Tuning a minibinder against a phage baseplate wedge subunit

The target is a baseplate wedge subunit from Caudoviricetes.

Target sequence: MIFTSFLPIEYAGHPTADIFHNFKMYVDQASKDLILRDYMIEGSDRPELVSWKLYNDSQYYWVLLMLNAIYDPYHGWIKSQEAVHQSSEYRYKETGGVYHTAYHINDRGKRYYNLYEDDRFPGHWYDKSDHAKEFLQYKGTLVPVSIIEDELNKNEQKRIIKIIAPGDINSFISSLRRIIGSIK

Starting binder sequence: SRSSSGEEDLLDIIQEAFHKRYERNYRRYDRGDDDDDGDDDDERSKEEFMEDFMEVLEEAARRRQ

Backbone model:
Amino acid sequence: MIFTSFLPIEYAGHPTADIFHNFKMYVDQASKDLILRDYMIEGSDRPELVSWKLYNDSQYYWVLLMLNAIYDPYHGWIKSQEAVHQSSEYRYKETGGVYHTAYHINDRGKRYYNLYEDDRFPGHWYDKSDHAKEFLQYKGTLVPVSIIEDELNKNEQKRIIKIIAPGDINSFISSLRRIIGSIK
Amino acid sequence: SRSSSGEEDLLDIIQEAFHKRYERNYRRYDRGDDDDDGDDDDERSKEEFMEDFMEVLEEAARRRQ
């Protein structure tokens, strides 16, 4: 990018490097006096559809992304179950597929990796390399979590996002514009 | 200072950069048929946004000359 050889670049009297590095901070500052709401994304609604549902305008999807610190919507935004399956199948195609066990969990949610249960003595767990069952790693009930279950659970953690209330969106945009315009 | 057009234009430029980045990646967001390593790399994403922002900004600056 040869055009950046004269940094910092200014636009209309404003230092552009400060705006870029601090944009999330300015979004947060513009929302500081507002009561942000939790919103449960329906199905696999994309950011622009959520913006349309909330604000009758699809253009504010970037507000949703920035409030929730989502710089890569591909990885940071909820996907459909089909998309999760497809991406997971691609990623794990060379490691045995998505239905293999990723880990086991105990009743307190602690994860255990690379264990197998002794078929003859339920509740006795050994490292997969311990074919002779010489070194018991865990005694008790562990529940298997498949790779695809883990990916789907991680995806569901993205369902609830912070939003600007529909009635506050214009005030938020005005405040953000003012904050950015006042930068030295 | 608060000029009537310049200060408001900065948010418009940032918004344009978001739209440019979003349009470029639109098919990827829908199906995930790209090479997906599962890595959430905020620094790479910020760098990509920086590039788009600088491009839009330079176009806007040329229009003001």
């Amino acid at each position: 990018m040869i055009f950046t050889s004269f940094l910092p670049i200014e636009y209309a009297g404003h230092p552009t490097a400060d705006i870029f590095h601090n944009f999330k901070m300015y979004v947060d500052q513009a929302s500081k006096d507002l009561i942000l709401r939790d919103y449960m994304i329906e199905g696999s609604d994309r950011p622009e559809l959520v913006s349309w549902k909330l604000y009758n305008d699809s253009q504010y999807y970037w507000v949703l992304l920035m409030l929730n610190a989502i710089y890569d919507p591909y990885h940071g935004w909820i996907k459909s179950q089909e998309a999760v399956h497809q991406s997971s199948e691609y990623r794990y195609k060379e490691t045995g597929g998505v239905y293999h066990t990723a880990y086991h969990i105990n009743d307190r949610g602690k994860r255990y990796y690379n264990l197998y249960e002794d078929d003859r003595f339920p509740g006795h767990w050994y490292d997969k390399s311990d074919h002779a069952k010489e070194f018991l790693q865990y005694k008790g009930t562990l529940v298997p979590v498949s790779i695809i279950e883990d990916e789907l659970n991680k995806n569901e953690q993205k369902r609830i996002i912070k939003i600007i209330a529909p009635g506050d969106i214009n005030s938020f945009i005005s405040s953000l514009r003012r904050i950015i315009g006042s930068i030295k | 200072s608060r000029s009537s057009s310049g200060e408001e234009d900065l948010l418009d430029i940032i918004q344009e950069a978001f739209h440019k980045r979003y349009e470029r990646n639109y098919r990827r967001y829908d199906r995930g048929d790209d090479d997906d390593d599962g890595d959430d790399d905020d620094e790479r994403s910020k760098e990509e946004f920086m590039e788009d922002f600088m491009e839009v900004l330079e176009e806007a600056a040329r229009r003001r000359q």

All structures and outcomes described here come from a structural model, so they are plausible predictions that no experiment has checked.

The first mutant changes binder Phe18 to Thr, Arg31 to Gly, Phe49 to Ala and Glu58 to Gly. Phe18, in the first helix, rests against target Phe23, Trp62 and Met66, and Phe49, in the second, against target Phe20; the other two only graze the target. The set is predicted to be strongly deleterious, and the starting design remains the current lead. No reliable bound arrangement emerges. Losing the aromatic rings probably hollows out the interface, though the glycines could also loosen the helices.

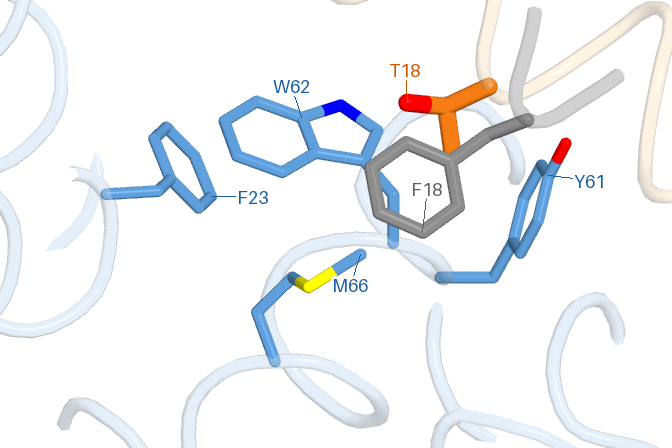
Binder Phe18 to Thr near target Phe23, Trp62 and Met66, with the old side chain gray, the new one orange and target residues blue. The close-ups each come from a single predicted structure, whose polar contacts are dashed; a bond that most other predictions lack is treated as absent in the text.

The next mutant swaps binder His19 to Arg, Tyr22 to Leu, Asp36 to Ala and Met50 to Leu. The first three hydrogen-bond to target Tyr61, Glu48 and His75, respectively, while Met50 touches target Phe20. This is a poorer predicted binder than the current lead. The binder shifts and those side-chain bonds disappear, although Leu22 finds target Pro47, Leu65 and Pro73. No single swap can be blamed.

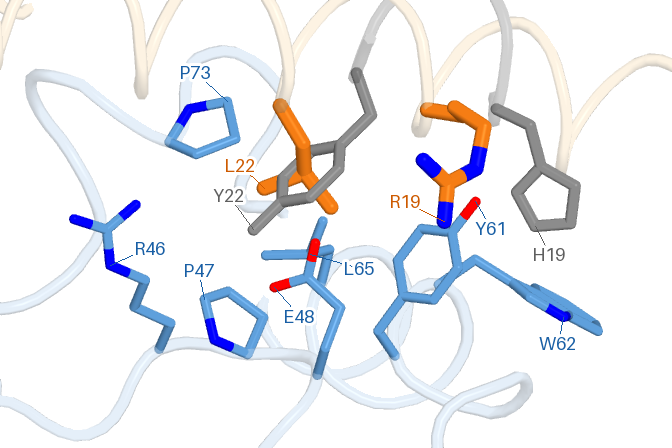
Binder Tyr22 to Leu and His19 to Arg, with target Pro47, Glu48 and Tyr61.

Binder Leu11 to His alters a first-helix residue nestled among target Phe23, Trp62, Leu176 and Arg177. The swap is expected to reduce affinity sharply. The model can no longer place the binder with confidence, which suggests that this largely oily pocket accommodates a polar ring poorly.

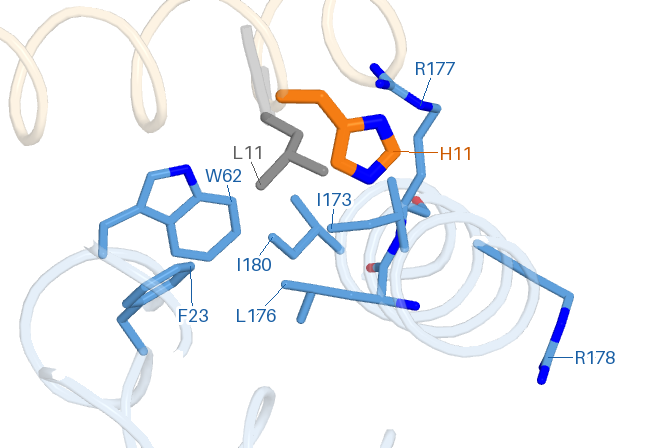
Binder Leu11 to His, overlaid on the current lead's pose, with target Phe23, Trp62 and Leu176.

Another mutant combines binder Asp37 to Trp, Met50 to Leu, Met54 to Ser and Glu58 to Leu. The methionines touch target Phe20 and Ile9, respectively, while the acidic residues make only glancing contact. The combination is predicted to weaken binding. In the loop between the helices, Trp37 reaches target Tyr74 and Ser87, but the binder moves and its Phe49 leaves target Phe20. The new packing may not repay what is lost elsewhere.

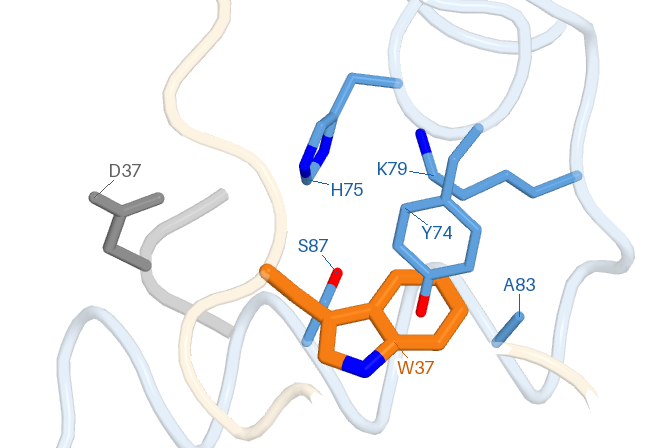
Binder Asp37 to Trp near target Tyr74 and Ser87, with the old binder overlaid on the new pose.

Binder Asp12 to Gln replaces a first-helix residue that forms a salt bridge with target Arg177. The change is predicted to be deleterious. Gln12 finds no lasting partner, so the negative charge is probably what holds this position to the arginine.

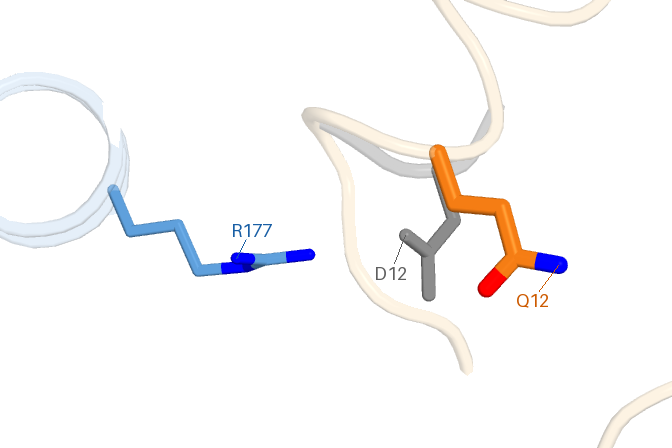
Binder Asp12 to Gln beside target Arg177.

Next come binder Tyr22 to Glu, Arg28 to Trp, Asp39 to His and Ser45 to His. Tyr22 contacts target Glu48 and Tyr61, Arg28 and Ser45 lean on target Tyr74 and Tyr71, and Asp39 skims target His75. The result is a much poorer predicted binder, with no dependable placement. Repulsion between the new Glu22 and target Glu48 is one plausible cause, but the other swaps could contribute.

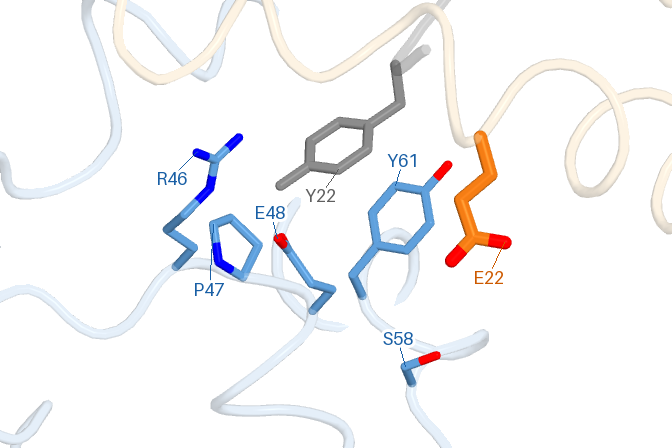
Binder Tyr22 to Glu, overlaid on the current lead's pose, with target Arg46, Glu48 and Tyr61.

Binder Leu10 to Phe enlarges a first-helix side chain lying against target Tyr11, His14, Ile19 and Ile180. This is expected to reduce affinity. The ring keeps both isoleucines but trades target Tyr11 and His14 for Thr16, and the distant salt bridge from binder Asp30 to target Arg46 disappears. Both residues are hydrophobic, so shape is the likelier problem.

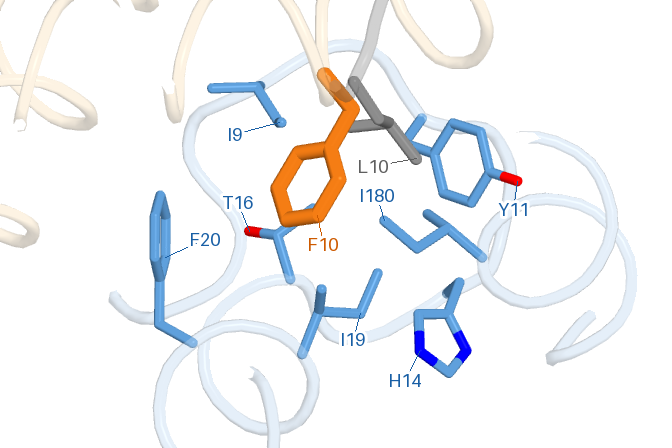
Binder Leu10 to Phe among target Tyr11, His14, Thr16, Ile19 and Ile180.

Binder Met50 to Leu now appears alone, at the second-helix position facing target Phe20. It is predicted to be neutral and is not kept. Leucine covers the same ring, suggesting that this swap was not the main problem in the earlier mutants containing it.

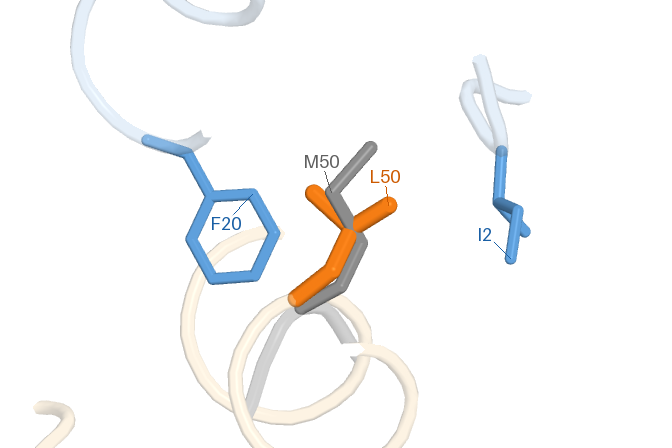
Binder Met50 to Leu with target Ile2 and Phe20.

The following mutant changes binder Asp34 to Phe and Asp40 to Tyr in the loop, and Lys46 to Leu and Met54 to Arg in the second helix. Asp34 hardly reaches target Tyr90, while the others touch target His75, Tyr71 and Ile9, respectively. The set is predicted to strengthen binding and becomes the current lead. Phe34 settles against target Tyr74, Ala83, Gln86 and Ser87. The other three keep their partners, with Tyr40 adding target Asp72 and Arg54 adding target Phe20. Covering more surface with aromatic loop residues may explain the gain, although no swap is isolated.

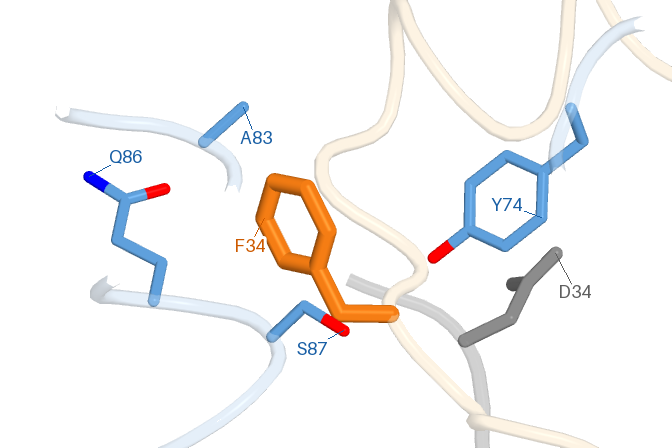
Binder Asp34 to Phe with target Tyr74, Ala83, Gln86 and Ser87.

On this background come binder Gln15 to Tyr, Phe18 to Leu, His19 to Val and Leu57 to Tyr. Gln15 touches target Trp62; Phe18 sits among target Trp62, Leu65, Met66 and Tyr71; His19 hydrogen-bonds to target Tyr61; and Leu57 meets target Ile9, Tyr11 and Thr16. Predicted binding weakens greatly, and no trustworthy complex forms. As in the first mutant, losing the Phe18 ring is a suspect, but again it is not the only change.

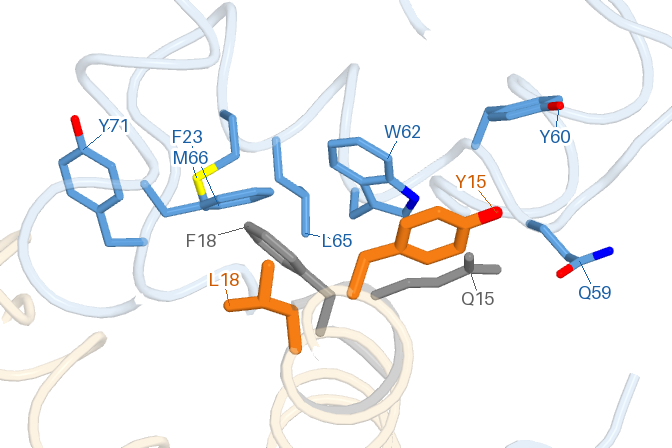
Binder Phe18 to Leu and Gln15 to Tyr, with target Trp62, Leu65, Met66 and Tyr71.

Binder Asp9 to Val, Leu10 to Phe, Arg21 to Gln and Arg28 to Lys are tried together. Asp9 pairs with target Arg177, Leu10 lies by target Tyr11 and Ile19, Arg21 hydrogen-bonds to the backbone of target Tyr71, and Arg28 rests on target Tyr74. The mutant is a far poorer predicted binder. It shifts position, and of the new residues only Phe10 holds steady contact. Losing polar anchors probably adds to the cost already seen for Phe10.

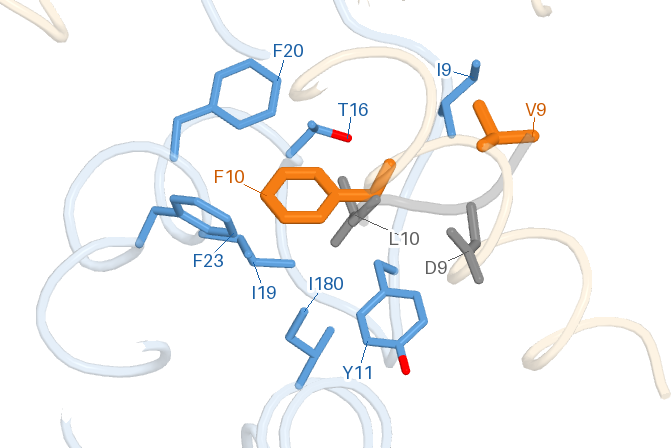
Binder Leu10 to Phe and Asp9 to Val, with target Tyr11, Thr16, Ile19 and Ile180.

Another set swaps binder Glu8 to Phe, Asp12 to Arg, Arg54 to Trp and Glu58 to Arg. Glu8 makes a backbone hydrogen bond to target Tyr11, Asp12 pairs with target Arg177, and the other two touch target Ile9, with Arg54 also on Phe20. The set is predicted to be deleterious. Trp54 stays on target Phe20, but the other new side chains disengage. Placing a positive charge near target Arg177 likely contributes.

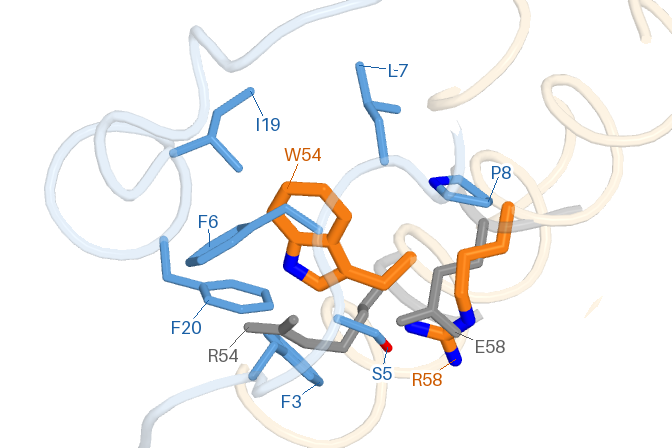
Binder Arg54 to Trp and Glu58 to Arg, with target Pro8, Ile19 and Phe20.

Binder Arg21 to Gln, taken alone, changes the first-helix residue bonded to the backbone of target Tyr71. Affinity is expected to fall steeply. Gln21 makes no stable contact, the binder shifts, and its Phe18 loses target Leu65 and Tyr71. Arginine's long reach appears to hold the neighboring hydrophobic packing in register.

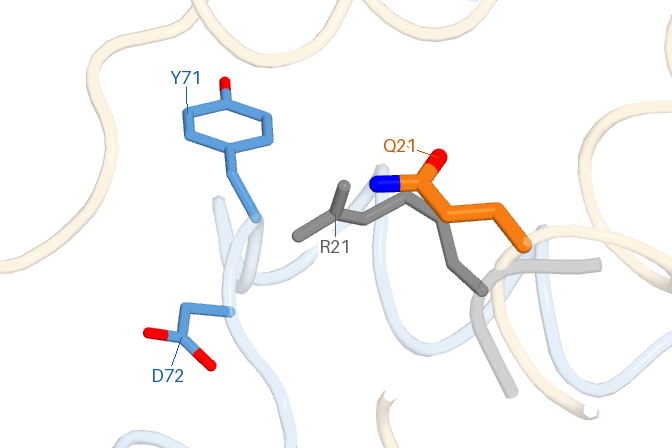
Binder Arg21 to Gln beside target Tyr71 and Asp72.

Binder Glu8 to Met alters a residue just before the first helix, whose backbone bonds to target Tyr11. Predicted binding is essentially unchanged, and the current lead stands. The bond persists, as is reasonable for an interaction that does not use the side chain.

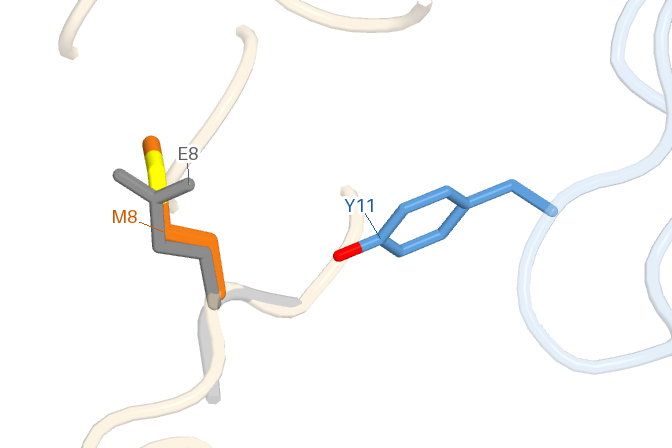
Binder Glu8 to Met beside target Tyr11.

Binder Asn25 to Ala shortens a first-helix side chain facing target Pro73 and Tyr74. The swap is predicted to be beneficial and joins the current lead. Ala25 keeps both partners, while binder Tyr26 gains target Pro47 and binder Tyr29 hydrogen-bonds to target Ser80. A small, nonpolar, helix-favoring residue probably lets this stretch seat more closely.

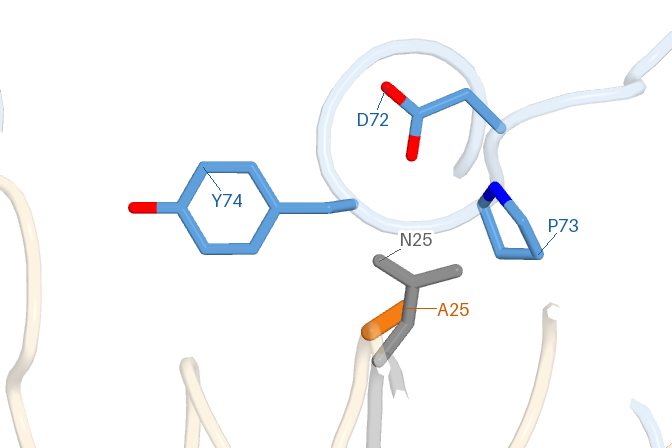
Binder Asn25 to Ala with target Asp72, Pro73 and Tyr74.

Binder Asp35 to Glu lengthens a loop residue resting on target Tyr90. The effect is predicted to be neutral, so Asp35 stays. Glutamate offers the same charge and contact, and the extra length seems to matter little.

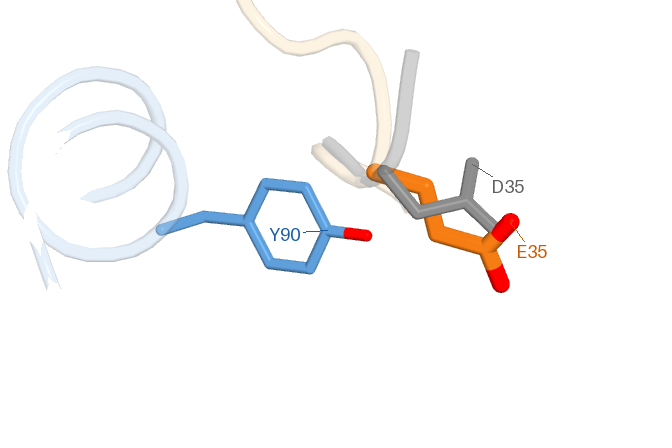
Binder Asp35 to Glu beside target Tyr90.

Binder Phe49 to Asn replaces a second-helix ring that spans target Phe20 and Tyr71. It is predicted to weaken binding severely. Asn49 retains only Tyr71, and binder Phe18 loses its own contact with that tyrosine. A new salt bridge from binder Arg21 to target Asp72 apparently cannot make up for the disrupted aromatic cluster.

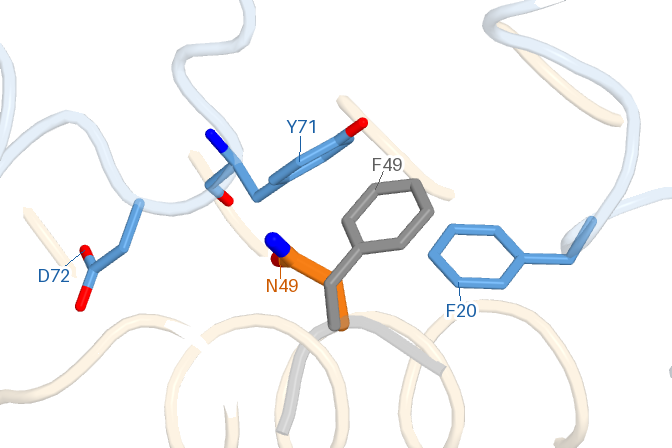
Binder Phe49 to Asn with target Phe20, Tyr71 and Asp72.

A further mutant combines binder Glu8 to Met, Gln15 to Ala, Tyr22 to Met and Asp36 to Gly. In the current lead Glu8 has no stable partner, Gln15 touches target Trp62, and Tyr22 and Asp36 hydrogen-bond to target Glu48 and His75. The set is predicted to be neutral and is not carried forward. Those bonds vanish, but Met22 lies against target Pro47, Tyr61, Leu65 and Pro73, Ala15 keeps Trp62, and the Met8 backbone bonds to target Tyr11. These contacts, with new loop bonds to target Tyr74 and Tyr90, may offset the losses.

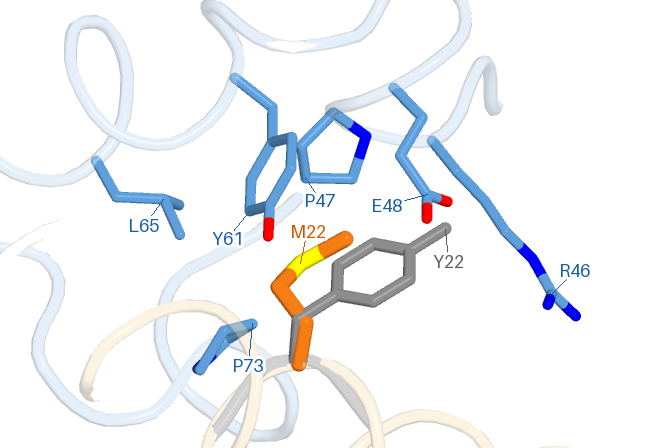
Binder Tyr22 to Met among target Pro47, Glu48, Tyr61, Leu65 and Pro73.

The best design overall carries Asn25 to Ala, Asp34 to Phe, Asp40 to Tyr, Lys46 to Leu and Met54 to Arg, and is a much better predicted binder than the start.

Its sequence: SRSSSGEEDLLDIIQEAFHKRYERAYRRYDRGDFDDDGDYDDERSLEEFMEDFREVLEEAARRRQ

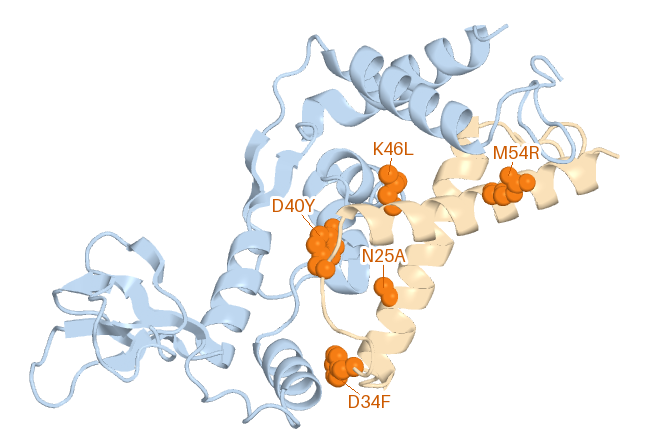
The whole final complex, with the target pale blue, the binder pale orange and side chains that differ from the start as orange spheres.

The predictions favor a binder with a well-fitted hydrophobic face. That means leucine at binder positions 10 and 11, against target Ile19, Ile180, Trp62 and Leu176, and phenylalanine at 49, against target Phe20 and Tyr71. Phenylalanine at 18 probably belongs with them, though it was only changed alongside other residues. The favored polar anchors are binder Arg21, reaching the backbone of target Tyr71, and binder Asp12, pairing with target Arg177. A small alanine suits binder position 25, opposite target Pro73 and Tyr74. Aromatic loop residues at 34 and 40 are favored as part of a set with Leu46 and Arg54.

Binder positions 8, 35 and 50 tolerate the single swaps tried, and the hydrogen bonds from 22 and 36 appear replaceable when other contacts form. The predictions argue against polar residues at 11 and 49, a bulky ring at 10, removing the negative charge at 12, and trading the arginine at 21 for a shorter, neutral side chain.